Designing a minibinder for a bS18 alanine N-acetyltransferase

The target is a [ribosomal protein bS18]-alanine N-acetyltransferase from Lachnospiraceae, or possibly one domain of it.

Target sequence: MQQIKTMEPAQVGEVCRIGRQNFTHPWSEQDYMEHLKDDERIYLVAECEGDVAGSCVFFCSFETADLCNVTVDERCRRRGLAEALLREAFERCLDKGVEQVLLEVRESNVAAISLYEKLGFAVISRRRGYYRDPQEDALIMQKHL

The starting binder, 81 residues long: PSEEERAELQELLVEYREAIAELFGEIMVLRAELAAVKALGESVDKARQVKALKDEITELKIDIMQNDNNITVVKYELAQN

Backbone model:
């Protein structure tokens, strides 16, 4: 049974493990814990049969939310978990009065870009050399809620 | 990183956090301008003015995102021994 829930402190270790699979500069446990209870942030996990299978973090400031990260355990990919995480996050954003979501993504990340386009994001800008290791441009994408 | 490199990275964190605070201040000014424009009666220029202000706010938000990413990278480097 797949469920999307608010992230709890006890789950941060597994979220970090998954993050190390997916990011060049993954967040630490301290990074997650610093703001876990902040009203401006939305921390969600996807659980598969009770196990953490993915997560996302949004930061809300007034009418705009940033999709800070979204990850799915490599063993759980292709099950629609990233889409489920993001759709629940959009509902949480709407409840907070958010009107748009912004994100940045490596221009080479075709799979993520395809998912974001499916969810209503469009490219609005590009930032040269935004990413490191390797250096790469970011696409800035926007979704109107 | 060395003790000197750690001190430099800590200074960068301060700089990025200060930049974020300044950008939010700029956004607050633009949000006040946007609210004033929205309160005006319908005019030929109202839609254009609203769009221009929203675009400026979005650009500042993107600048904040870049500073947040820089903070993430610096925090990661500080965590390495």
């Amino acid at each position: 049974m797949q469920q999307i829930k608010t992230m709890e402190p006890a789950q941060v270790g597994e979220v970090c493990r998954i993050g190390r699979q997916n990011f060049t500069h993954p967040w630490s446990e301290q990074d997650y814990m610093e703001h876990l209870k902040d009203d401006e942030r939305i921390y969600l996990v996807a659980e598969c049969e009770g196990d953490v299978a993915g997560s996302c973090v949004f930061f809300c400031s007034f009418e705009t939310a940033d999709l800070c990260n979204v990850t799915v355990d490599e063993r759980c990919r292709r099950r629609g978990l990233a889409e489920a995480l993001l759709r629940e996050a959009f509902e949480r954003c709407l409840d907070k009065g958010v009107e748009q979501v912004l994100l940045e993504v490596r221009e080479s990340n075709v799979a993520a870009i395809s998912l974001y386009e499916k969810l209503g994001f469009a490219v609005i800008s590009r930032r040269r050399g935004y990413y490191r290791d390797p250096q790469e441009d970011a696409l800035i994408m926007q979704k109107h809620l | 990183p060395s003790e000197e490199e750690r001190a430099e990275l800590q200074e960068l964190l301060v700089e990025y956090r200060e930049a974020i605070a300044e950008l939010f201040g700029e956004i607050m000014v633009l949000r006040a301008e946007l609210a004033a424009v929205k309160a005006l009666g319908e005019s030929v220029d109202k839609a254009r003015q609203v769009k221009a202000l929203k675009d400026e706010i979005t650009e500042l938000k993107i600048d904040i995102m870049q500073n947040d990413n820089n903070i993430t990278v610096v925090k990661y480097e500080l965590a390495q021994n």

The site lies mostly on the target's strands and loops. It offers nonpolar and aromatic side chains, including F59, F62, L102, I140, Y130 and Y131, among polar and charged ones such as S61, T64, Q100 and R127. The binder meets it mainly through its second helix, with help from the first. All structures here are computed, and the binding outcomes are judged from their predicted interfaces rather than measured.

1. How do P1M and Q66E together affect predicted binding? They enhance it, and both are kept. Binder position 1, in a loop, has no lasting contact with the target before or after. On the second helix, E66 turns a hydrogen bond with target R127 into a salt bridge and still rests against target Y130. That makes Q66E the likelier contributor, but neither change is tested alone.

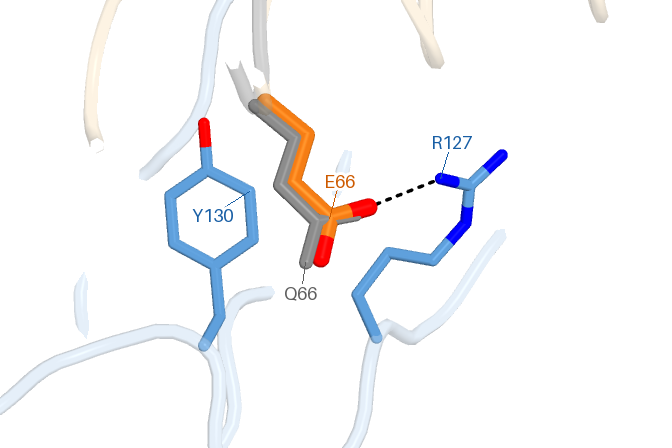
Q66E beside target R127 and Y130, with the old side chain in gray, the new one in orange and target residues in blue. These views use one predicted model apiece and draw its polar contacts as dashes; only those that persist from model to model count as bonds in the text.

2. Is N69H predicted to make this a weaker binder? No, a stronger one, and the change is kept. On the second helix, asparagine lies against target Y130, whereas histidine reaches both Y130 and Y131. Binder K61 also gains a hydrogen bond to the backbone of target S61. Covering both tyrosines plausibly contributes to the gain.

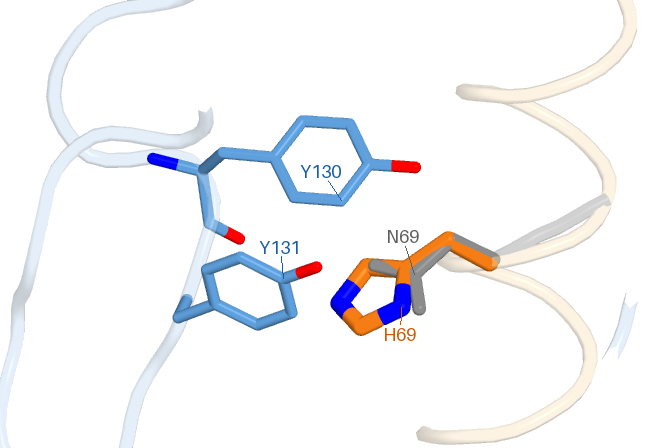
N69H with target Y130 and Y131.

3. What does I62D do to predicted binding? It weakens it greatly, so I62 stays. This second-helix isoleucine sits against target R127 and I140, and with aspartate the binder can no longer be placed reliably. A short, charged side chain probably fails to replace the nonpolar packing, even with an arginine nearby.

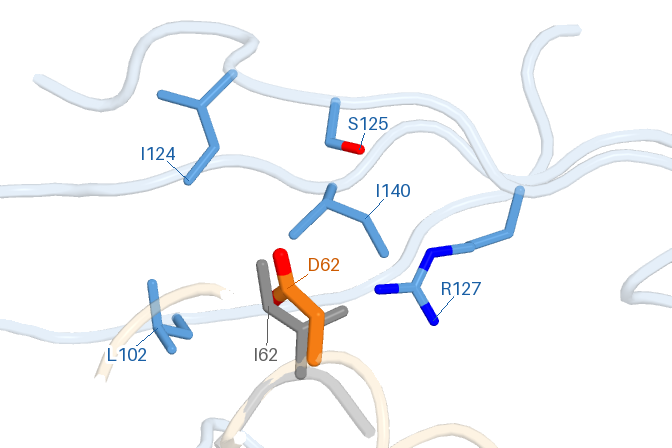
I62D laid onto the earlier design's pose, with target L102, I124, R127 and I140.

4. How does F24Q affect modelled binding? It impairs it, and F24 stays. From the first helix, phenylalanine presses against target F59, S61 and F62, while glutamine finds no stable partner. Binder I27 and M28 also lose their contact with target F62, which suggests that the ring helps seat this helix on the aromatic patch.

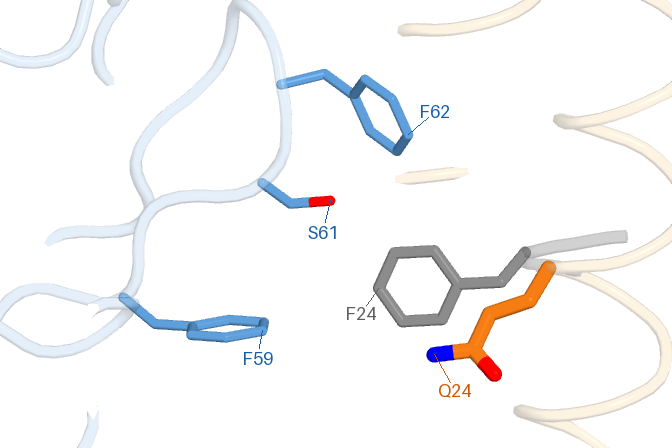
F24Q with target F59, S61 and F62.

5. Is K61Q expected to weaken binding? No, it is about unchanged, and the variant is set aside. On the second helix, lysine hydrogen-bonds to both the side chain and backbone of target S61 and touches target T64. Glutamine keeps all but the backbone bond, so neither that bond nor the positive charge seems essential.

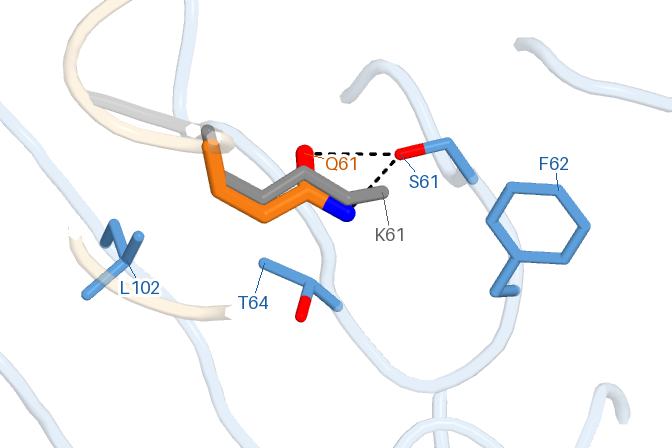
K61Q with target S61, F62, T64 and L102.

6. What does E77Q do to computed binding? Nothing notable, and E77 stays. Near the end of the second helix, a salt bridge with target R132 gives way to a glancing contact. The pair may add little because water competes well for charges at the edge of an interface.

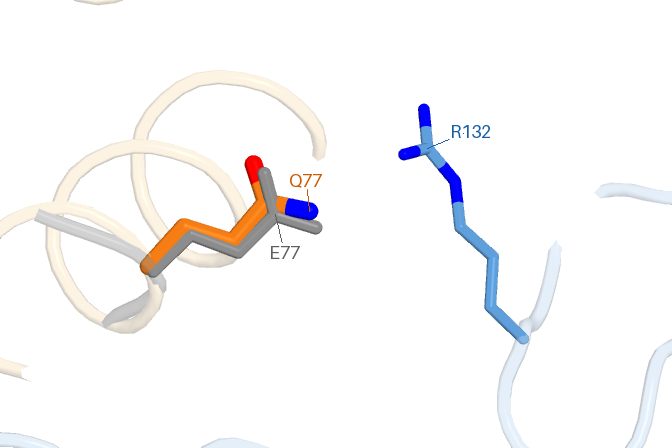
E77Q with target R132.

7. What effect does K54E have on predicted binding? It impairs it severely, so K54 stays. This second-helix lysine only grazes target E99, and glutamate makes no consistent contact. Elsewhere, binder F24 loses target F59 and S61, and binder I27 loses target F62. Repulsion from target E99 is conceivable, but the local contacts do not explain so large a drop.

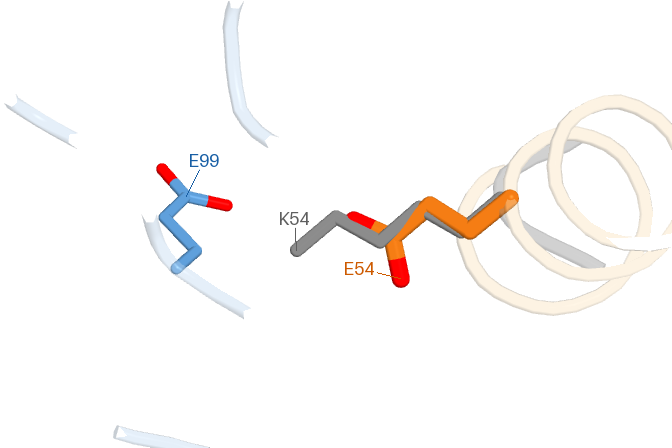
K54E with target E99.

8. Does T58S make this a weaker binder in the prediction? Yes, far weaker, and T58 stays. On the second helix, threonine hydrogen-bonds to target Q100 and leans on target L102, whereas the serine variant has no dependable placement. Serine keeps the hydroxyl but lacks the methyl group, which may both fill space and orient the hydrogen bond.

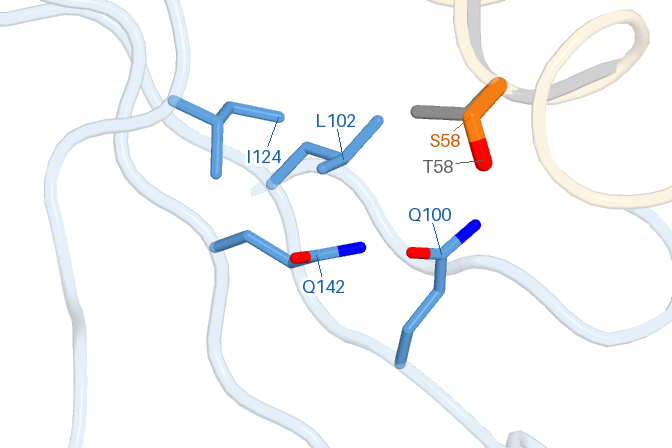
T58S laid onto the earlier design's pose, with target Q100, L102, I124 and Q142.

9. What does M28K do to modelled binding? Binding holds steady, and the change is not kept. Both residues reach from the first helix to target F62, so the hydrocarbon stretch of lysine can probably stand in for methionine.

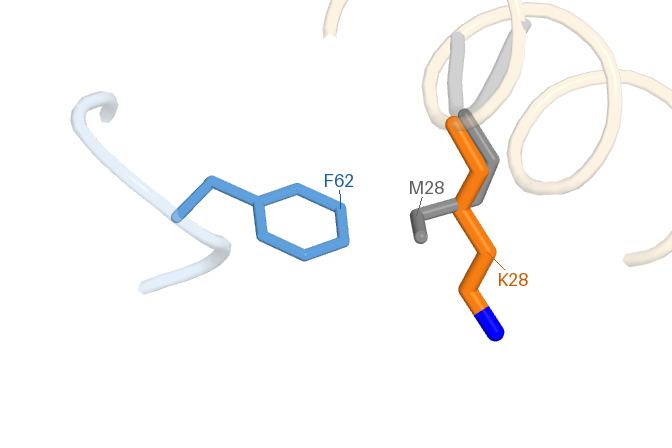
M28K with target F62.

10. How does K61Y affect predicted binding? It enhances it, and this variant becomes the best design so far. Tyrosine preserves the hydrogen bonds to target S61 and the contact with target T64, and now also lies against S61, although binder I27 loses target F62. Since glutamine brings no gain here, a broad, rigid ring may fit this surface better than a flexible chain.

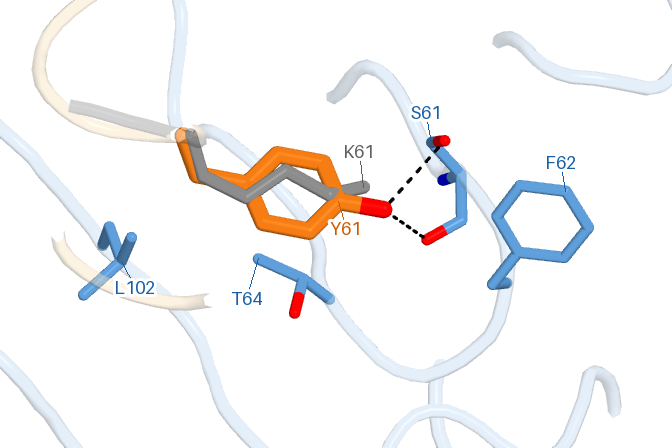
K61Y with target S61, F62, T64 and L102.

11. Is H69L predicted to weaken binding? No, it is much the same, and H69 stays. Leucine covers target Y130 and Y131 as histidine does. Binder I27 regains target F62, and binder E66 adds a backbone hydrogen bond to target Y130. Reaching both tyrosines seems to matter more than having a ring.

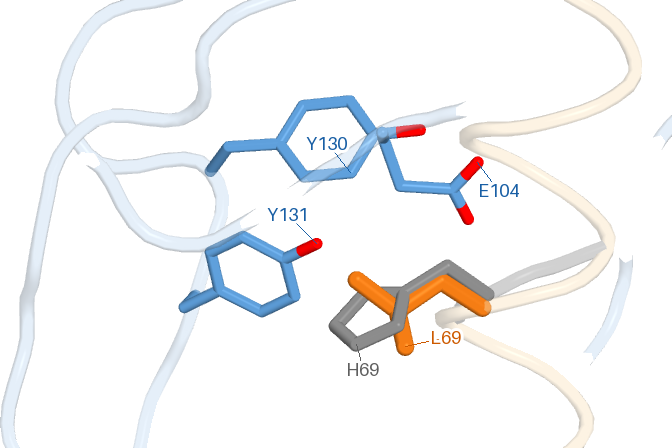
H69L with target E104, Y130 and Y131.

12. What does M65S do to computed binding? Nothing notable, and M65 stays. This second-helix methionine spreads across target D66, L102, L103 and E104. Serine instead hydrogen-bonds to target D66 and keeps the backbone bond to target Y130. Binder F24 loses target S61, while binder D68 no longer sits near the like charge of target D66. These polar gains may offset the lost packing.

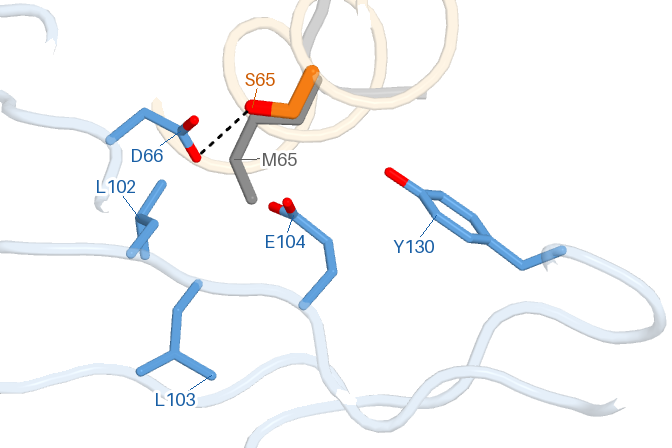
M65S with target D66, L102, L103, E104 and Y130.

13. What effect does E66W have on predicted binding? It leaves it about unchanged, so E66 stays. Tryptophan gives up the salt bridge with target R127 and remains against target Y130. Either the bridge is worth little or the large ring makes up for it.

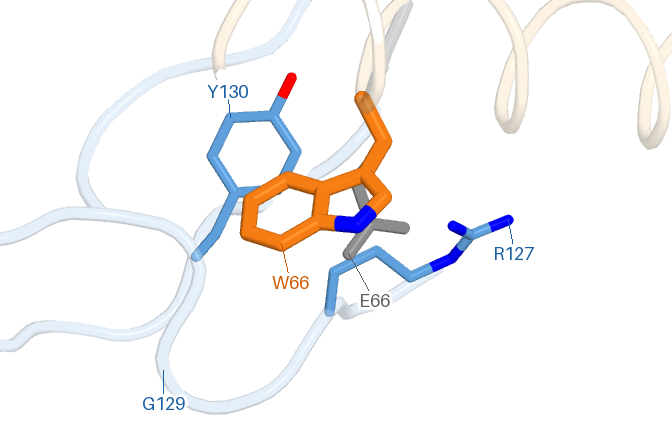
E66W with target R127, G129 and Y130.

14. Is E59A expected to make a weaker binder? No, binding is about the same, and the variant is set aside. On the second helix, glutamate forms a salt bridge with target R127, which alanine merely brushes. Binder D63 and E66 also pair with that arginine in the best design so far, perhaps making one acid dispensable.

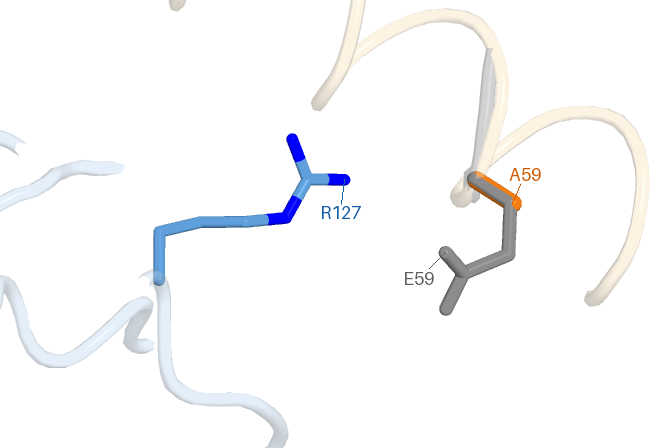
E59A with target R127.

15. What does Q49R do to modelled binding? Binding holds steady, and Q49 stays. Neither side chain at this second-helix position keeps contact with the target, so the added charge presumably has little to act on.

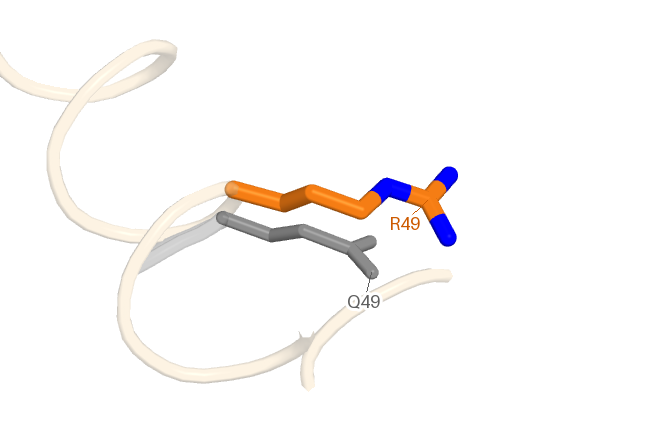
Q49R, with no target residue near enough to be drawn.

16. How do K54E and Y61H together affect predicted binding? They leave it about unchanged, and neither is kept. Binder position 54 again loses its faint contact with target E99. Histidine gives up tyrosine's contacts with target S61 but still touches target T64 and now hydrogen-bonds to it, while binder I27 regains target F62. The earlier penalty for K54E thus appears to depend on context. A ring at binder position 61 may steady the interface, but this pair cannot separate the two effects.

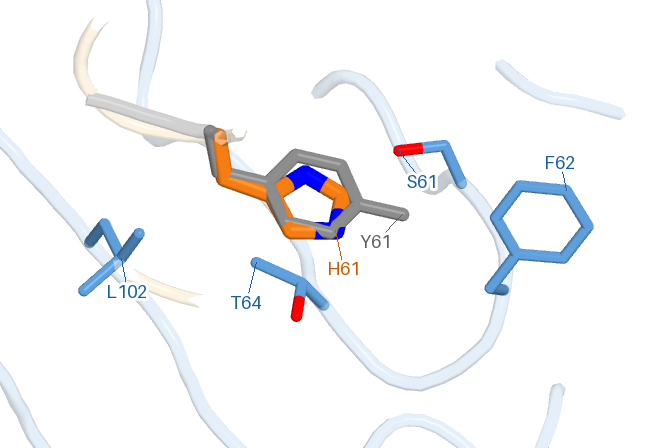
Y61H with target S61, F62, T64 and L102.

17. Does M28K weaken predicted binding now that the binder carries Y61? No, it is again about unchanged, and M28 stays. Lysine rests on target F62 as methionine does, and binder I27 regains contact with the same ring. A long side chain seems to serve here, charged or not.

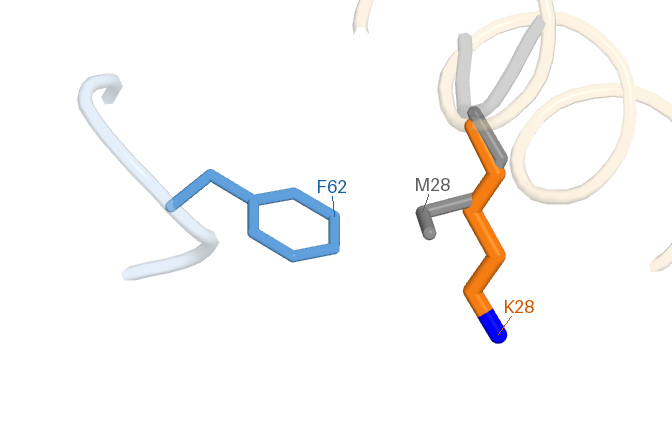
M28K beside target F62.

The best design overall is variant 10, which carries P1M, K61Y, Q66E and N69H. It is predicted to bind far better than the starting design, and its interface is modelled with confidence.

Final sequence: MSEEERAELQELLVEYREAIAELFGEIMVLRAELAAVKALGESVDKARQVKALKDEITELYIDIMENDHNITVVKYELAQN

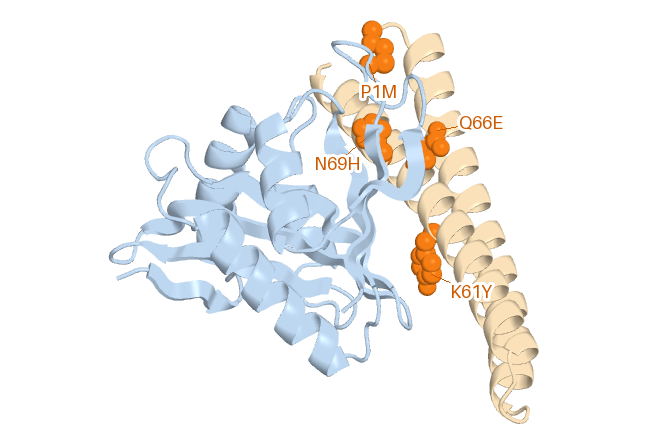
The final complex, with the target in pale blue, the binder in pale orange and the side chains that differ from the start as orange spheres.

What does this target want from a binder? The predictions favor three anchors: an aromatic F24 against target F59 and S61, T58 with both hydroxyl and methyl at target Q100 and L102, and a nonpolar I62 against target R127 and I140. They also favor a ring at binder position 61, beside target S61 and T64, with the clearest support for tyrosine. Binder position 69 does well with histidine or leucine, either of which spans target Y130 and Y131.

Binder E59, D63 and E66 surround target R127, though either glutamate can be replaced singly at little predicted cost. Binder positions 28, 49, 65 and 77 also tolerate the changes tried. The predictions argue against glutamine at binder position 24, serine at 58 and aspartate at 62. Glutamate at 54 calls for caution, being very costly alongside K61 yet tolerated alongside H61.